The target is a MIP18 family-like domain-containing protein from an unclassified Candidatus Omnitrophota bacterium, and the sequence used may represent just one domain of it. The binding site consists mostly of loops, with a few residues contributed by helices.

Target sequence: MGTQLTREDVIAVAKQCFDPEIPVNIWDLGLIYDIDIPSGSDDVHIKMSLTSKACPAAQQIPEMLRSKLKVSGKTREIKIDLVFDPVWTPERISAEGKKKLGLLEE

The binder is a nanobody (VHH) of 114 residues, which starts as: QVQLVESGGGLVQVGGSLRLSCVVSGSVSYIFLMGWYRQAPGKRREMVADIYINGYTEYAGSVKGRFTISRDNAKKTSYLQMNNVKPEDTGVYYCRLISGDSYWGQGTQVTVSS

Every statement about binding here comes from a computed assessment of a modelled structure, and nothing is measured. Each mutant is compared with the parent sequence, meaning the best design up to that point. All mutations are in the binder, and numbering runs sequentially along each chain rather than following an antibody scheme.

Problem. What consequence does Phe32→Ala have for predicted binding to the target?

Solution. Predicted binding becomes weaker. In CDR1, Phe32 rests against the target's Ile22, Thr51 and Trp88. The alanine mutant cannot be placed reliably on the target, probably because a methyl group leaves most of the ring's space empty. Phenylalanine stays.

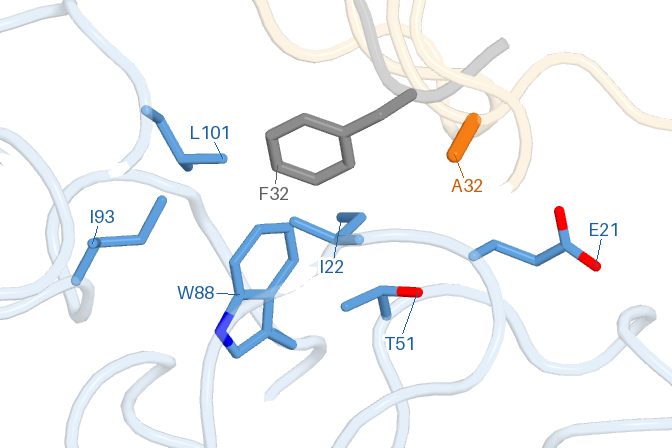
Phe32→Ala is shown with the old side chain in gray, the new one in orange, and target residues, including Ile22, Thr51 and Trp88, in blue. In every panel, a dashed line is a polar contact in that particular model; only those that persist from model to model count as bonds in the text.

Problem. Does Tyr52→Lys improve complementarity at the modelled interface?

Solution. No, predicted binding worsens. Tyr52 in CDR2 lies against the target's Pro90, whereas the mutant has no dependable binding pose. Aromatic faces pair well with proline rings, and a flexible, charged lysine is presumably a poor substitute. The mutation is dropped.

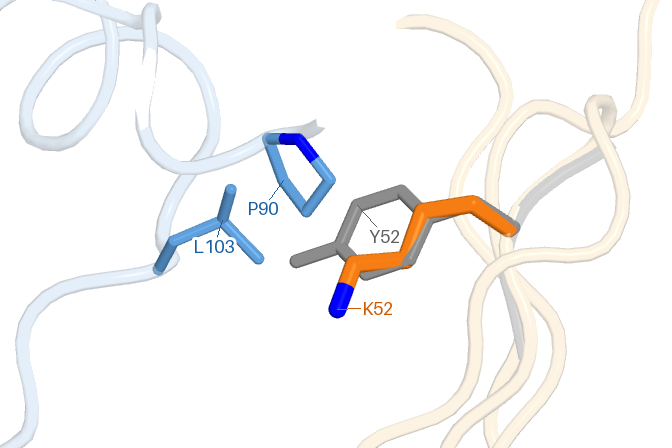
Tyr52→Lys is overlaid on the parent's pose, beside target Pro90 and Leu103.

Problem. Is the Tyr52→Met mutant predicted to bind less well than the parent sequence?

Solution. Yes, weaker binding is predicted. Methionine removes the ring that meets target Pro90, and the binder's placement is again uncertain. Hydrophobic character alone seems insufficient here, so the parent sequence stands.

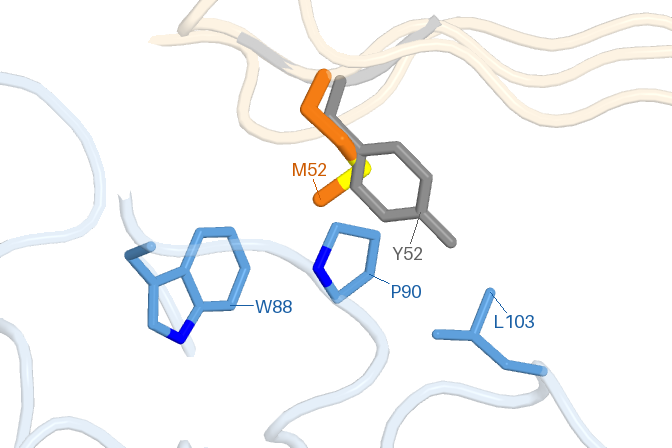
Tyr52→Met is shown with target Trp88, Pro90 and Leu103.

Problem. How does Tyr56→Leu affect predicted binding?

Solution. Binding is predicted to weaken. Tyr56 in CDR2 leans on the target's Thr89 and Pro90 and hydrogen-bonds to its Glu91. Leucine offers neither a flat ring nor a hydroxyl, which may explain why no convincing complex emerges. Tyrosine is kept.

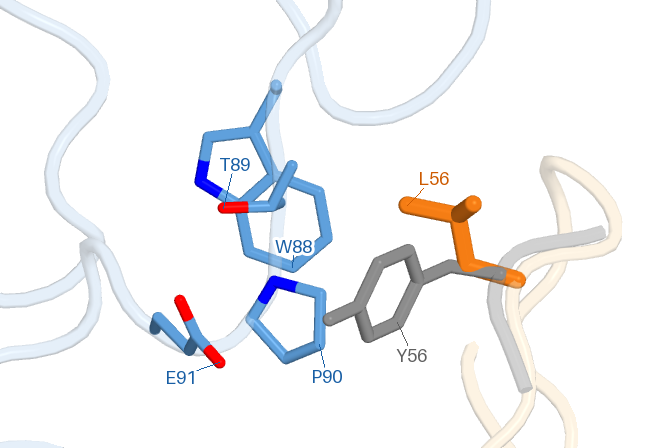
Tyr56→Leu is shown near target Thr89, Pro90 and Glu91.

Problem. Does Asn54→Tyr give a better modelled fit to the target?

Solution. No, computed binding worsens. Asn54 in CDR2 hydrogen-bonds to the target backbone at Thr51 and Trp88 and touches target Ser52. The mutant's pose is unresolved, but a bulky ring plausibly cannot approach the backbone as a small amide does. Asparagine remains.

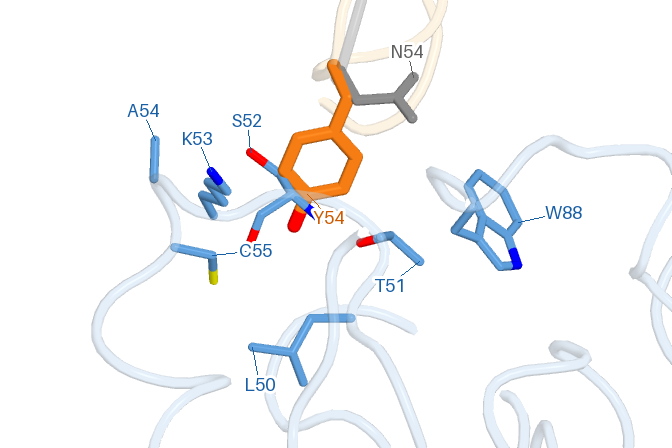
Asn54→Tyr is superimposed on the parent's pose, near target Thr51, Ser52 and Trp88.

Problem. Would the Tyr52→Trp mutant be expected to bind less well than the parent sequence?

Solution. No; better binding is expected. Tyrosine meets only Pro90 of the target, while tryptophan also reaches its Trp88, Ile93 and Leu103. This broader nonpolar contact appears to outweigh a loss nearby, where binder Asn54 gives up its bond to the target's Thr51 backbone and its contact with Ser52. Trp52 is carried forward.

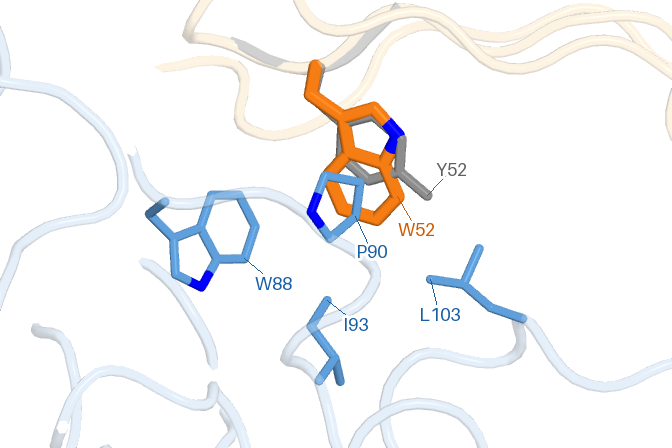
Tyr52→Trp is shown among target Trp88, Pro90, Ile93 and Leu103.

Problem. What does Phe32→Tyr do to predicted binding?

Solution. Predicted binding becomes much weaker. Phenylalanine sits among the target's Ile22, Thr51 and Trp88, and adding a hydroxyl leaves the model without a trustworthy pose. A likely reason is the cost of burying a polar group in largely nonpolar surroundings without a well-placed partner. The mutation is discarded.

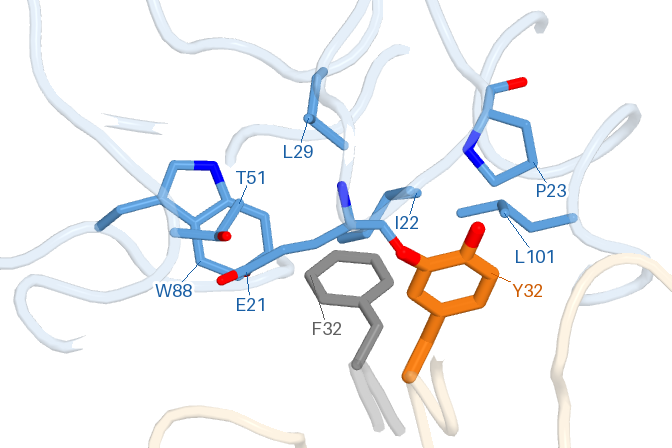
Phe32→Tyr is shown with target residues including Ile22, Leu29, Thr51 and Trp88.

Problem. Does Arg96→Pro improve complementarity in the model?

Solution. No, predicted binding worsens sharply. Arg96 in CDR3 hydrogen-bonds to the target backbone at Leu101 and Gly102. Proline cannot donate hydrogen bonds and may also distort the base of the loop; either could explain why the mutant finds no reliable placement. Arginine stays.

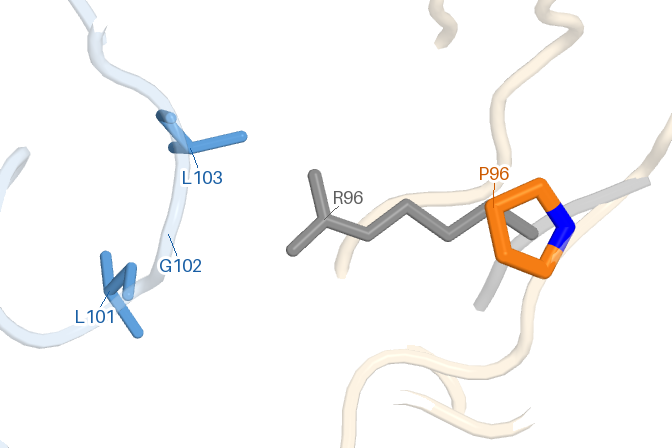
Arg96→Pro is laid over the parent's pose, beside target Leu101, Gly102 and Leu103.

Problem. Is weaker binding predicted for Phe32→Trp than for the parent sequence?

Solution. Yes, weaker binding is predicted. Tryptophan retains the contacts with target Ile22, Thr51 and Trp88, adds its Leu29 and Leu101, and hydrogen-bonds to Thr51. Elsewhere, binder Glu58 meets target Pro90, while binder Ile98 loses target Leu103. These changes are mostly gains and do not explain the result, although crowding is possible. Phenylalanine is retained.

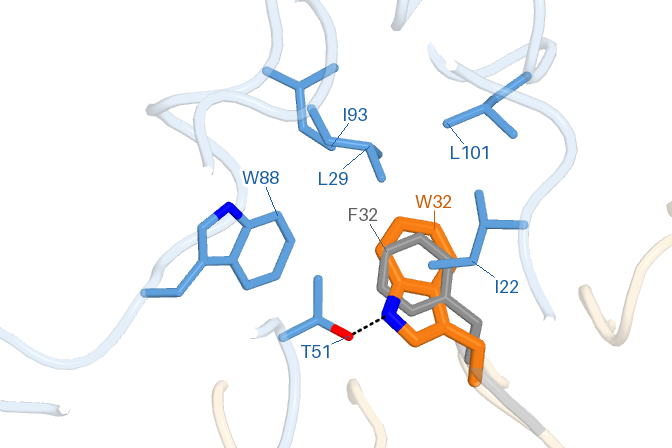
Phe32→Trp is shown amid target Ile22, Leu29, Thr51, Trp88 and Leu101.

Problem. What consequence does Tyr30→Trp have for computed binding?

Solution. Essentially none; predicted binding is about the same. This CDR1 position stays against target Glu21 and trades the target's Cys55 for Pro56. Binder Asn54 regains its bond to the target's Thr51 backbone and its contact with Ser52. The exchanges seem to balance, and the parent sequence keeps tyrosine.

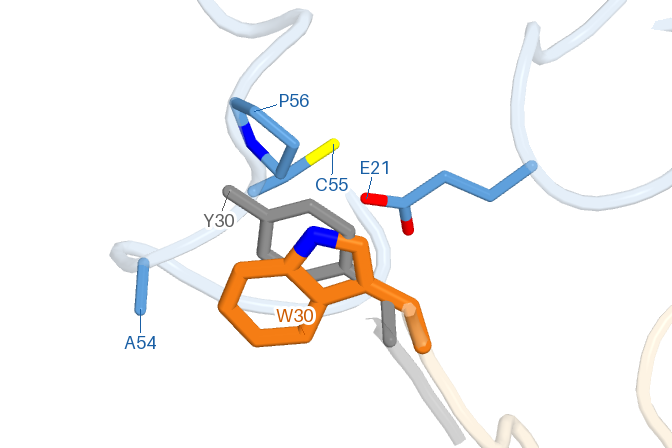
Tyr30→Trp is shown beside target Glu21, Cys55 and Pro56.

Problem. Does Ile98→Thr make the modelled interface more complementary?

Solution. No, binding is predicted to be far worse. Ile98 in CDR3 nestles against the target's Leu101 and Leu103, but the mutant cannot be positioned with confidence. Threonine is similarly branched yet smaller and polar, probably a poor match for leucines. Isoleucine remains.

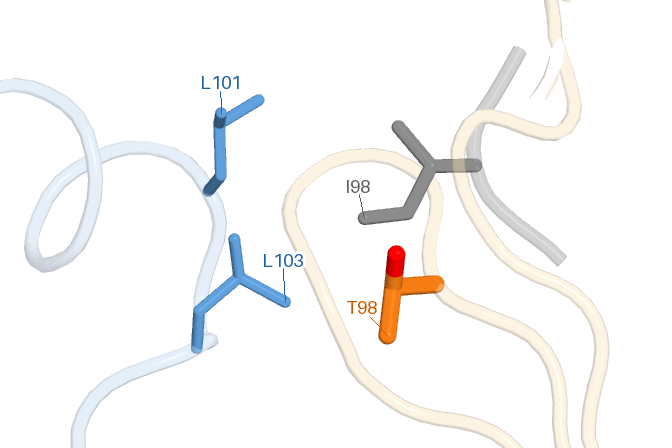
Ile98→Thr is shown with target Leu101 and Leu103.

Problem. Should the Tyr56→Gln mutant be expected to bind less well than the parent sequence?

Solution. Yes, weaker binding is expected. Glutamine still touches target Pro90 and hydrogen-bonds to Glu91, but it loses target Thr89. The binder's Trp52 and Asn54 also let go of target Trp88, and binder Ile98 of target Leu103. The hydrogen bond alone thus seems insufficient, and the ring may help seat the wider interface. The mutation is not kept.

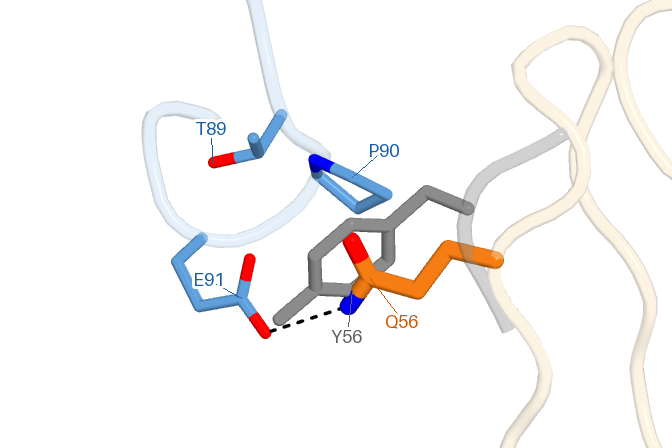
Tyr56→Gln is shown next to target Thr89, Pro90 and Glu91.

Problem. How does Gly100→Arg change predicted binding?

Solution. Predicted binding becomes stronger. Gly100 in CDR3 meets target Glu21 through a hydrogen bond between backbones, whereas arginine lies against that residue. Added surface and a positive charge near an acidic side chain may both help, though no salt bridge is seen. Binder Arg96 loses its bond to the target's Leu101 backbone. Arg100 joins the parent sequence.

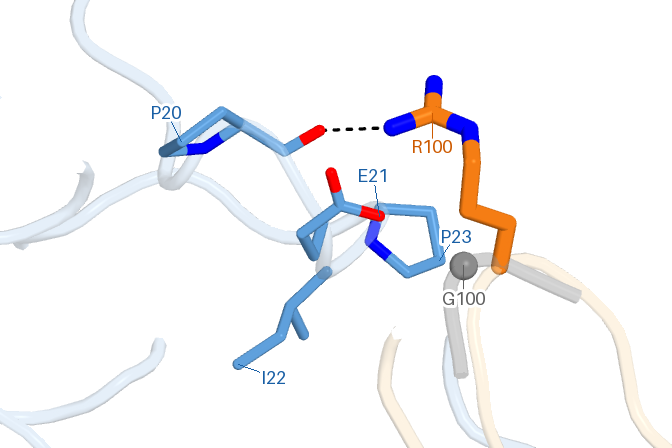
Gly100→Arg is shown alongside target Pro20, Glu21, Ile22 and Pro23.

Problem. Does Ile31→Glu improve the modelled fit with the target?

Solution. Yes, predicted binding improves. Neither residue makes lasting contact with the target from this CDR1 position, so the effect is presumably indirect. The neighbouring binder Tyr30 gains a hydrogen bond to the target's Ser52 backbone and a contact with its Pro56, suggesting that the loop settles more favorably. Glu31 is carried forward.

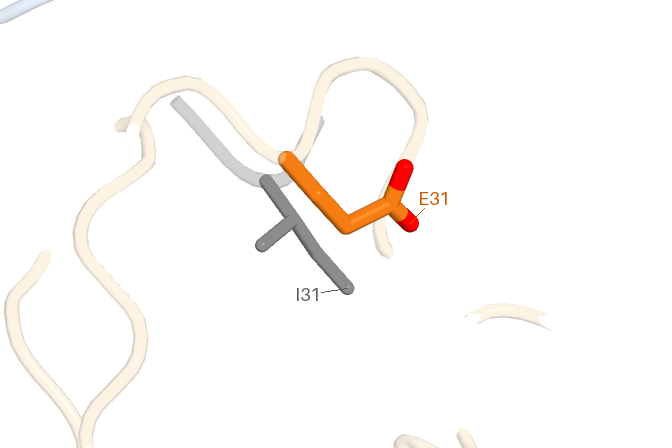
Ile31→Glu is shown with no target residue near enough to draw.

Problem. Is the Ile53→Asp mutant predicted to bind less well than the parent sequence?

Solution. No, comparable binding is predicted. Both side chains touch target Thr51 and Ser52 from CDR2, and aspartate adds a hydrogen bond to Thr51, whose backbone also bonds to binder Asn54. However, binder Tyr30 loses its contact with target Ile22 and its bonds to Thr51 and the Ser52 backbone. Gains and losses apparently cancel, and isoleucine stays.

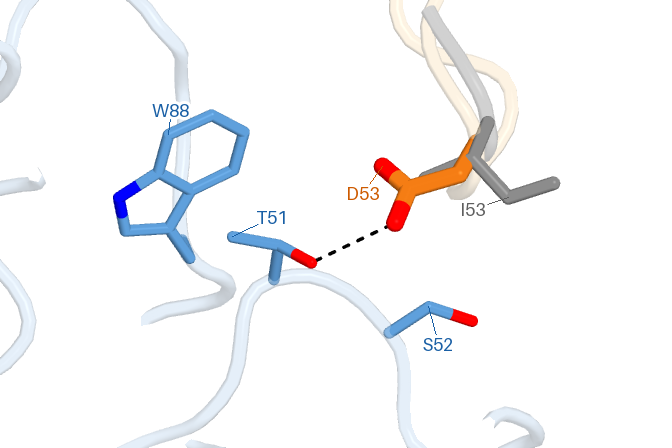
Ile53→Asp is shown near target Thr51, Ser52 and Trp88.

Problem. What consequence does Tyr56→Asn have for predicted binding?

Solution. Predicted binding becomes far weaker. Tyrosine spans the target's Thr89, Pro90 and Glu91 and hydrogen-bonds to the last, while asparagine, seemingly too short, touches only Pro90. The binder's Tyr30, Trp52 and Ile53 also lose target Pro56, Trp88 and Ser52, respectively. Tyrosine is retained.

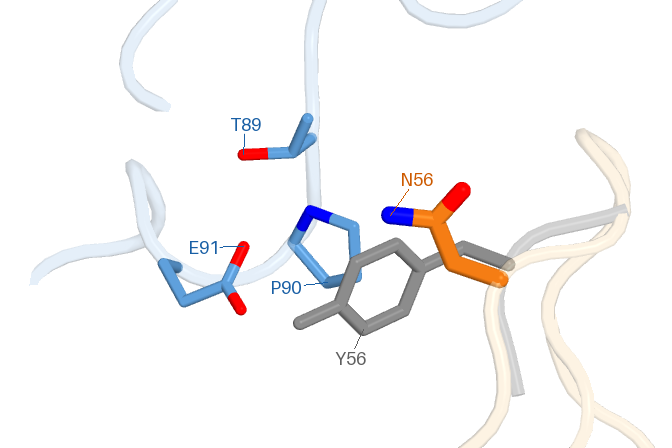
Tyr56→Asn is shown with target Thr89, Pro90 and Glu91.

Problem. Does Ser102→Thr improve complementarity at the predicted interface?

Solution. No, computed binding is essentially unchanged. Ser102 in CDR3 has no persistent target contact, and threonine only grazes target Leu101. Binder Arg96 meanwhile loses its bond to the target's Gly102 backbone. The position appears peripheral, and serine remains.

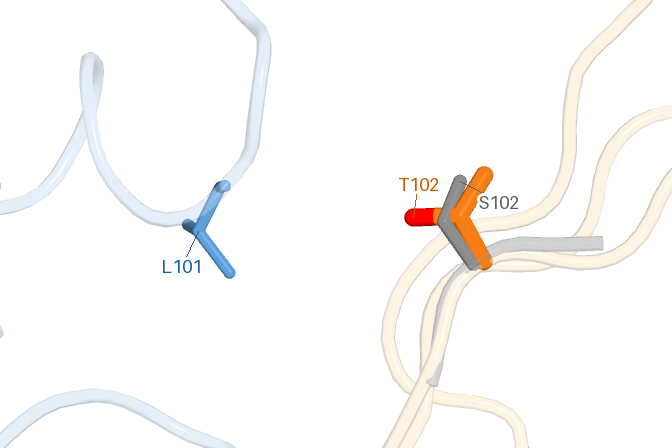
Ser102→Thr is shown beside target Leu101.

Problem. Would the Trp52→Tyr mutant be expected to bind less well than the parent sequence?

Solution. No, comparable binding is expected. Tyrosine keeps the target's Trp88 and Pro90 but misses its Ile93 and Leu103. Binder Phe32 also loses target Leu29 and Leu101, and binder Ile53 loses target Ser52. The contacts do not explain why this costs so little. Tryptophan's earlier advantage may depend on the surrounding sequence, which now includes Glu31 and Arg100. Trp52 stays.

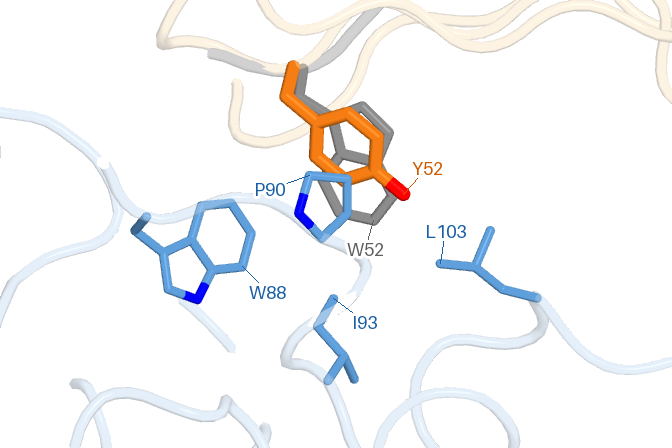
Trp52→Tyr is shown among target Trp88, Pro90, Ile93 and Leu103.

The best design overall combines Ile31→Glu, Tyr52→Trp and Gly100→Arg. Its interface is modelled with confidence, and its predicted binding is far better than that of the starting design.

Final sequence: QVQLVESGGGLVQVGGSLRLSCVVSGSVSYEFLMGWYRQAPGKRREMVADIWINGYTEYAGSVKGRFTISRDNAKKTSYLQMNNVKPEDTGVYYCRLISRDSYWGQGTQVTVSS

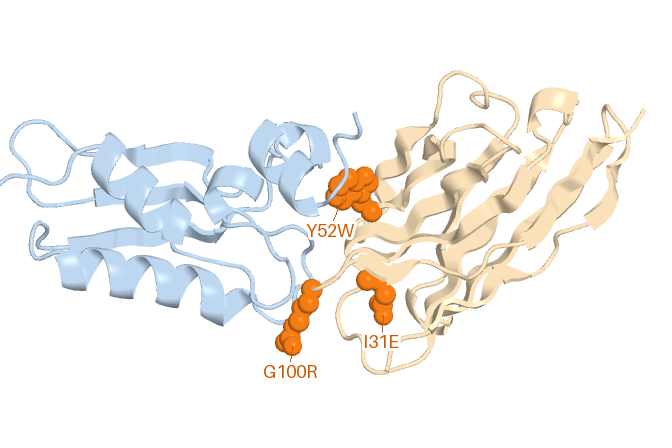
The whole final complex is shown with the target in pale blue, the binder in pale orange, and the side chains that differ from the start as orange spheres.

Against this target, the predictions favor a closely fitted aromatic and nonpolar core. Binder position 32 does best with phenylalanine against the target's Ile22, Thr51 and Trp88. Position 52 calls for an aromatic ring on target Pro90, with tryptophan matching or beating tyrosine depending on the background. Position 56 favors tyrosine, which covers target Thr89 and Pro90 while bonding to Glu91, and position 98 favors nonpolar isoleucine against target Leu101 and Leu103.

Around that core, the predictions favor the binder's Asn54 and Arg96 for hydrogen bonds to the target backbone, Arg100 beside target Glu21, and Glu31 as a probable indirect support for CDR1. Binder positions 30, 53 and 102 tolerate the substitutions tried, without gain. The changes to avoid are shrinking, enlarging or hydroxylating the side chain at 32, removing the ring at 52 or 56, and placing a bulky ring at 54, proline at 96 or a small polar residue at 98.